# Nanobody substitutions at the surface of a phosphohistidine phosphatase

The target was a phosphohistidine phosphatase from Pseudomonadota.

Target sequence: MKRLTLLRHAKSSWGQPGLADHDRPLNQRGQHDAPLMARRLVTHDVRPSLIVTSSAKRARQTAKLLAREIGYPIEFMHTEKSLYLADPTTILEVIETQEDAFSDIIICCHNPGITDLANQLSGLAIDNVPTCGMVIITTDTDHWSEIASSARSFIGFDYPKKTQ

Starting nanobody, numbered sequentially rather than by an antibody scheme: QVQLQESGGGLVQAGGSLRLSCAASGSSSRILPTGWYRQAPGKEREFVAAIVLTRNGNYRDSVKGRFTISRDNAKNTVYLQMNSLKPEDTAVYYCAALLPSKKAYKLYWGQGTQVTVSS

Structure prediction before any mutation:
């Protein structure tokens, strides 16, 4: 069995003129929400063996804050450049090429790709994954390359403002 | 249980090169996230480099451009190529593998190999 958590990066800042989109950091809300949502991983039994993040600063910062909160050594996070503003096909390809030894994976990237892929894999009609929102899916297969053709279960959709 | 064995340490002059090896054994599971740490006398152990997938390493800033981490999955071995060595690189170098457990993330450590860089 494999578990996939699709995580949208936390809220970012537009307050610094001249920064490229790739380099925009988290704002104060985002810095607060990432550790909050990391603590909510426990309620969903998510225990990642691998954290993969887009190269965008806001995604890397989200993943780093989450990793620190759960005790995942930040030196062992993987940055995947192709996840920057990736469409759902590209996100799925990144998932399908992961090593099968990683049974619990977090992918931190961007909308609309992350919402679209979450719906594609779960069969739900989620309107929008909000910033720092997560969609958790399990699959029966032992191989990431088979995730799209295997039975999948929607486990949960959680986000910072959701009442728990 | 996984066992890690470092090799390739030694004495080298500043500006020289060494290649460290970390061979993994004892478990049918591959240890995919693997890293190198070092500890100089009287100092805390510090991160040097890690490889999570078969490409792309993470590096401490002070070694970027000089050190390259790589993996040979067929040999179940991780390498650290160290070029342009400086006296401040002198330390015991430890290989470590990340094994997630139900309760915590554990680093499993090798015994270490000495690297000494003379001026």

All structures and outcomes here were computed rather than measured, and real binding may differ.

## The CDR2 loop and the CDR3 tyrosine

In the first trial, T34I/L53G improved predicted binding relative to the starting design. Binder Leu53 had rested against target His78, whereas Gly53 made no lasting contact, and neighbouring Val52 now reached target Leu50. Binder position 34 only grazed target Phe76 before and after. Removing the leucine may have let CDR2 settle differently. This variant became the parent, the design on which further substitutions were made.

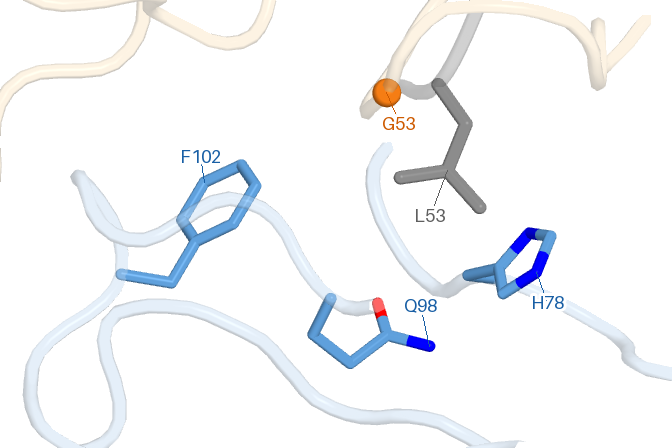
L53G, with the old side chain in gray, the new residue in orange, and target His78, Gln98 and Phe102 in blue. In every panel, a dashed line is a polar contact in that particular model; the text counts only contacts that most of the models share.

The R30K/Y105F variant was expected to bind far more weakly than the parent and was dropped. Binder Tyr105 had hydrogen-bonded to the backbone of target Pro48 while lying against that residue and Ile70 through Pro73. Phenylalanine, lacking the hydroxyl, lost the bond and shifted toward target Arg47 and Ser49. The hydroxyl probably held the ring in place, although R30K also removed a faint contact with target Ala101.

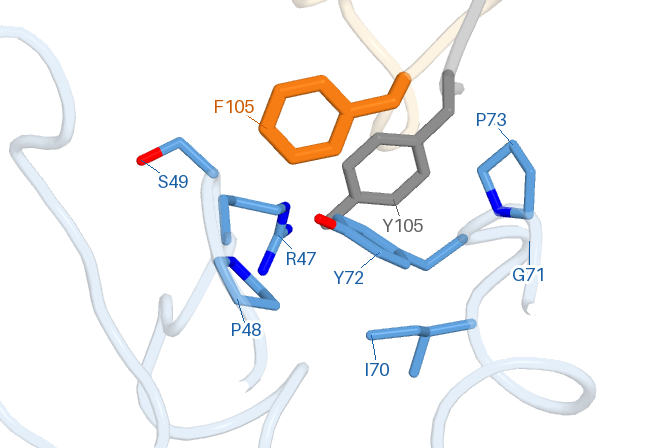
Y105F beside target Arg47 to Ser49 and Ile70 to Pro73.

For I34T/V52I, the modelled effect on complex formation was negligible, and the parent stayed. Binder Ile52 kept target Phe76 but exchanged Leu50 for His78, while the restored Thr34 still only brushed Phe76. Unless Ile52 masked a loss, this suggested that the earlier gain had owed more to L53G than to T34I.

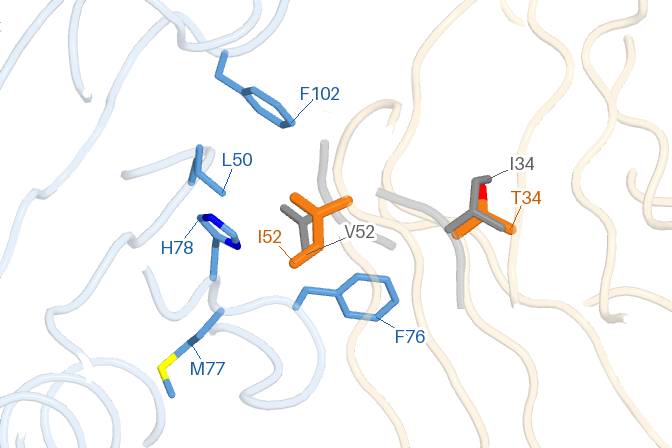
I34T/V52I with target Leu50, Phe76, Met77, His78 and Phe102.

T54A/L107D weakened predicted binding and was not kept. Binder Leu107 had covered part of target Phe76, and Asp107 made no steady contact, plausibly because a carboxylate prefers water to an aromatic surface. Binder Ala54 gained closer contact with target Glu99, but Val52 and Tyr105 lost target Leu50 and Pro73, respectively.

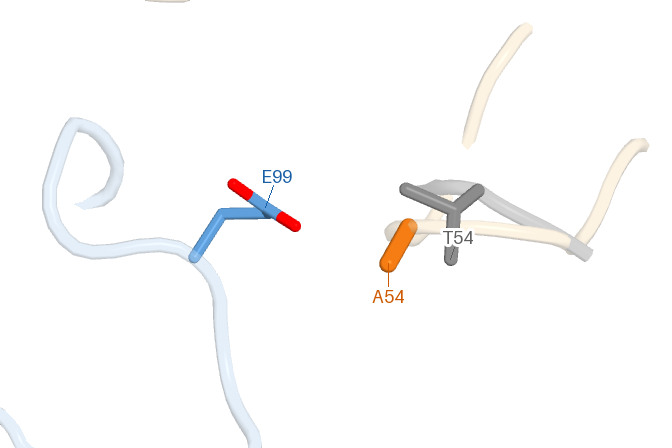
T54A next to target Glu99.

The N58V/Y105P variant was expected to show far weaker binding than the parent, which was retained. Binder Asn58 had hydrogen-bonded to the backbone of target Glu75 and Met77, something a valine side chain cannot do. Binder Pro105 lost the bond to target Pro48 and only skimmed the surface that tyrosine had covered. Either loss could have been costly.

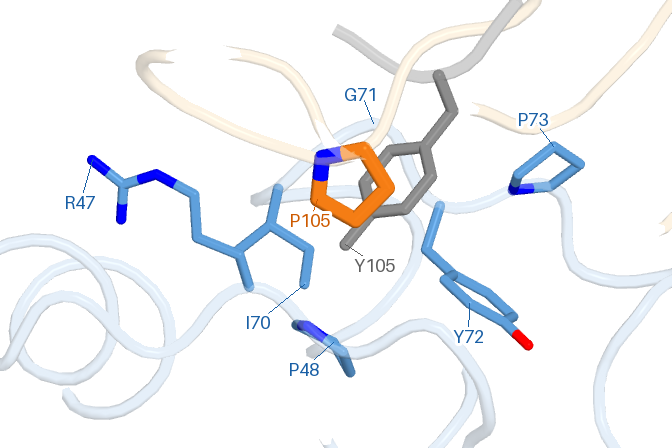
Y105P with target Arg47, Pro48 and Ile70 to Pro73.

## The Arg47 loop and the surface around Phe76 on the target

For P100L/A104I, the computed consequence for complex formation was a gain. Binder Pro100 had touched target Ser49, whereas Leu100 lay against Arg47, whose long side chain offers nonpolar surface. Binder Lys103 also packed against that arginine and formed a salt bridge with target Asp45. Farther off, binder Val52 gained target Phe102 and binder Ile31 left target Glu99. Position 104 made no steady contact either way, so any contribution was probably through loop shape. Both substitutions entered the parent.

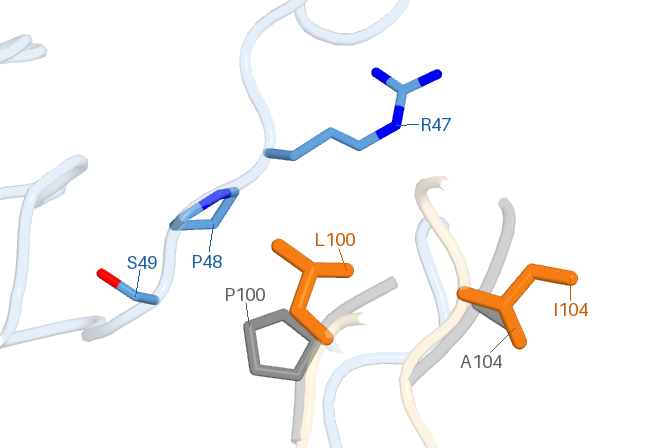
P100L/A104I near target Arg47, Pro48 and Ser49.

V52I/T54N left predicted binding about unchanged and was not adopted. Binder Ile52 again traded target Leu50 for His78, keeping Phe76 and Phe102. Binder Asn54 hydrogen-bonded to target Glu99 as threonine had, so both replacements seemed to do much the same work as the originals.

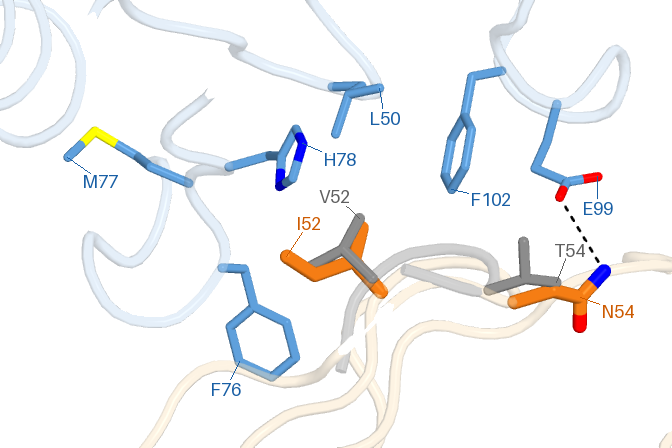
V52I/T54N with target Leu50, Phe76, His78, Glu99 and Phe102.

The V52Y/L98Y variant was expected to bind much more weakly than the parent and was discarded. Binder Tyr52 added hydrogen bonds to the backbone of target Phe76 and Met77 but left Phe102, and binder Tyr98 bonded to target Tyr72 and the Ser49 backbone. Meanwhile binder Asn58 swapped its backbone partner from target Glu75 to Thr79, binder Phe47 lost Glu75, and Tyr105 lost target Ile70. The larger rings apparently made their new bonds by displacing established contacts.

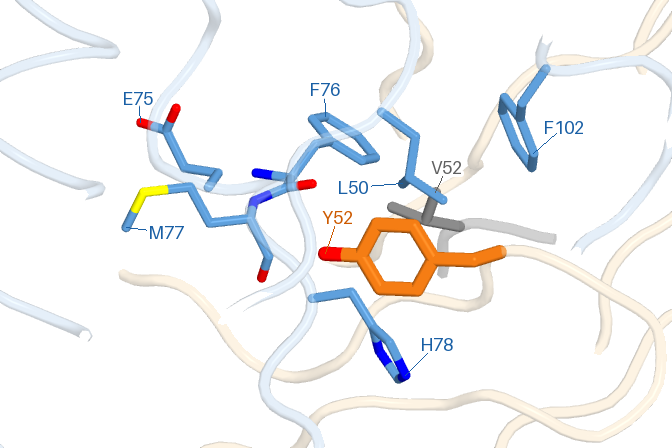
V52Y among target Leu50, Glu75 to His78, and Phe102.

With G35N/N58G, the modelled result for complex formation was a large loss, so the parent stood. Binder Gly58 gave up the bonds to the backbone of target Glu75 and Met77. Binder Asn35 made its own bond to the Glu75 backbone and pressed on target Phe76, but binder Ala50 and Val52 came off that ring and Phe47 came off Glu75. The new amide did not appear to replace the old one and may have crowded its neighbours.

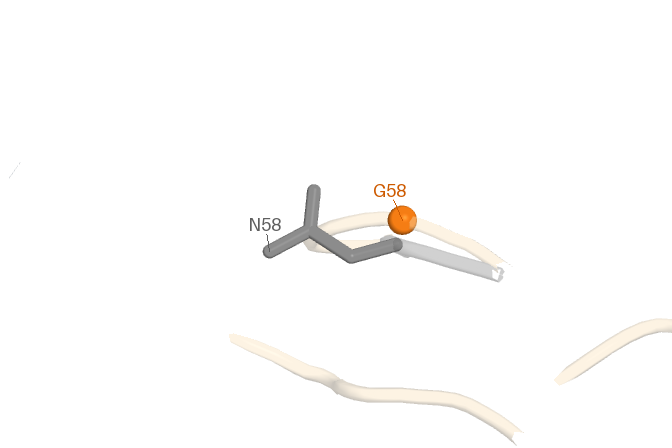
N58G, with the old binder laid onto the new pose and no target residue near enough to draw.

I34L/N58I sharply weakened predicted binding and was set aside. Binder Leu34 grazed target Phe76 just as isoleucine had, while Ile58 stayed near target Glu75 and Met77 without bonding to them. No other contacts changed, making this the clearest sign that the Asn58 amide mattered. A hydrocarbon side chain cannot satisfy exposed backbone polar groups.

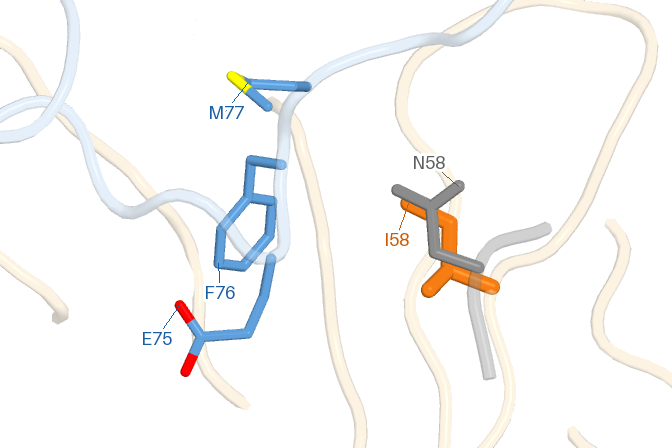
N58I facing target Glu75, Phe76 and Met77.

## The rim and centre of the interface

The I31V/L100I variant was expected to bind on par with the parent and was not carried forward. Binder residue 31 moved from target Ala101 and Phe102 to Glu99, and binder residue 100 from target Arg47 to Ser49. These similar aliphatic side chains seemed to exchange contacts of comparable worth.

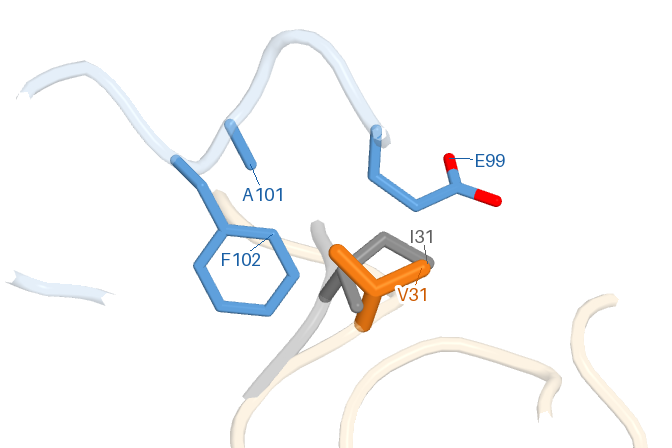
I31V near target Glu99, Ala101 and Phe102.

V52I/K103G made no appreciable difference to modelled complex formation, and the parent remained. Binder Ile52 again touched target His78 in place of Leu50. Binder Gly103 lost the salt bridge to target Asp45 and most contact with Arg47, but also removed a positive charge from beside that arginine. The lysine's attraction and repulsion may have roughly cancelled.

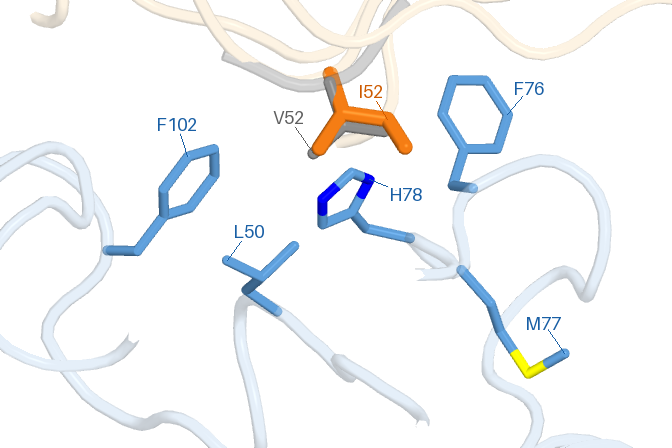
V52I amid target Leu50, Phe76, Met77, His78 and Phe102.

V52M/A96W greatly weakened predicted binding and was rejected. Binder Ala96 had scarcely reached target Phe76, whereas Trp96 spread over Pro73, Glu75 and Phe76. Despite some gains elsewhere, binder Leu107 lost Phe76, Tyr105 lost Pro73, and Met52 lacked valine's contact with target Phe102. The tryptophan may have intruded on a surface that was already well covered, though its effect was not separated from the methionine's.

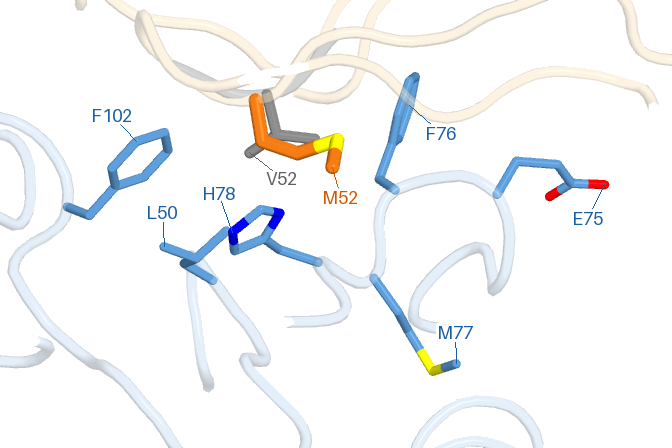
V52M with target Leu50, Glu75 to His78, and Phe102.

## CDR1, CDR2 and the target's Glu99 loop

The P33G/T54N variant was expected to bind more strongly than the parent and replaced it. Binder Pro33 had rested on target Phe76 and Phe102, while Gly33 only brushed Phe76. Binder Asn54 kept the hydrogen bond to target Glu99 and added packing and a backbone hydrogen bond. Binder Arg55 formed a salt bridge to the same glutamate and Leu32 reached target Ser49, although Val52 and Tyr105 lost target Leu50 and Pro73. Since T54N had brought no gain alongside V52I, glycine may have given the loops the room or freedom to make these contacts.

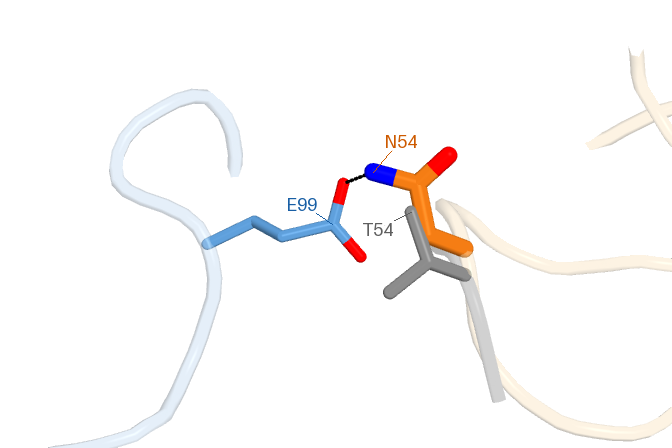
T54N alongside target Glu99.

For V52I/L99T, computed complex formation was essentially the same, and the parent was kept. Binder Ile52 contacted target Phe76 and Phe102 just as valine had. Binder residue 99 had no steady contact as either leucine or threonine, which probably explained its tolerance.

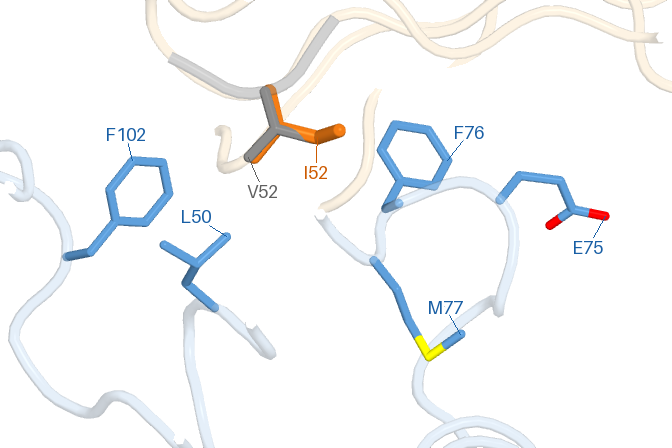
V52I beside target Leu50, Glu75 to Met77, and Phe102.

G33N/L100F weakened predicted binding relative to the parent and was not retained. Binder Asn33 bonded to the backbone of target Ser49 and lay against Phe76, while binder Phe100 kept leucine's contact with target Arg47. However, binder Leu32 moved from Ser49 to target Ala101 and Phe102, and the salt bridges from binder Arg55 and Lys103 to target Glu99 and Asp45 disappeared. Either larger residue may have shifted the loops.

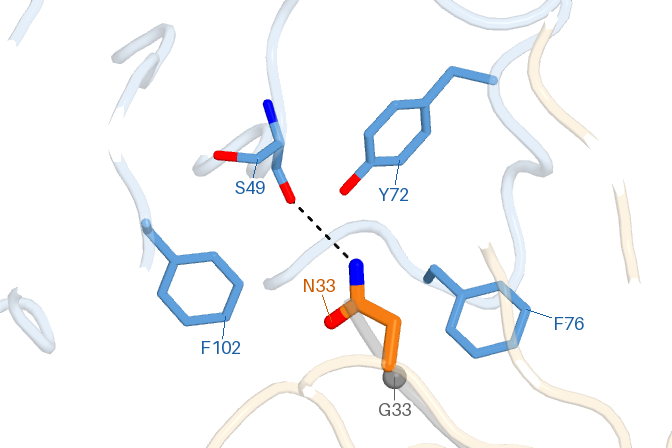
G33N with target Ser49, Tyr72, Phe76 and Phe102.

## The interface as a whole

The best design carried P33G/T34I/L53G/T54N/P100L/A104I. It was predicted to bind far better than the starting nanobody, and its interface was modelled with confidence.

Final sequence: QVQLQESGGGLVQAGGSLRLSCAASGSSSRILGIGWYRQAPGKEREFVAAIVGNRNGNYRDSVKGRFTISRDNAKNTVYLQMNSLKPEDTAVYYCAALLLSKKIYKLYWGQGTQVTVSS

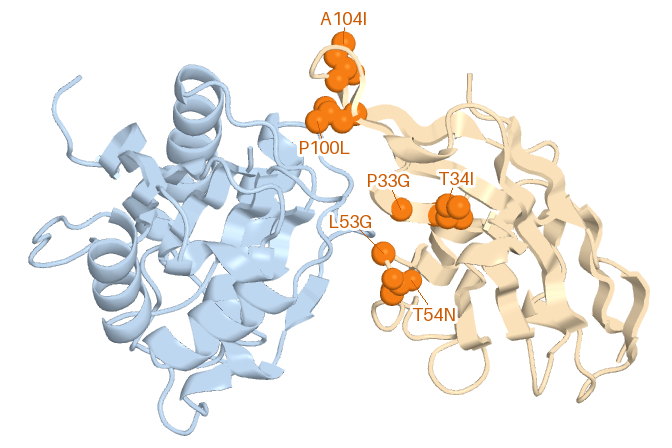
The final complex, with the target in pale blue, the binder in pale orange and side chains that differ from the start as orange spheres.

The predictions favored a binder that surrounded target Phe76 with small or medium aliphatic side chains, here Ala50, Val52, Leu98 and Leu107, with isoleucine tolerated at 52. They also favored polar groups that met the target's backbone: the amide of binder Asn58 at target Glu75 and Met77, and the hydroxyl of binder Tyr105 at target Pro48. Every variant that replaced either residue fared far worse, though each carried a second substitution.

Around that centre, the preferred binder combined glycines at 33 and 53 with Asn54 and Arg55 facing target Glu99, and had an aliphatic residue at 100 near target Arg47 and Ser49. The salt bridge from binder Lys103 appeared dispensable. The predictions argued against variants with a negative charge at binder position 107 or added bulk at 35, 52, 96 or 98, where new contacts repeatedly came at the expense of existing ones.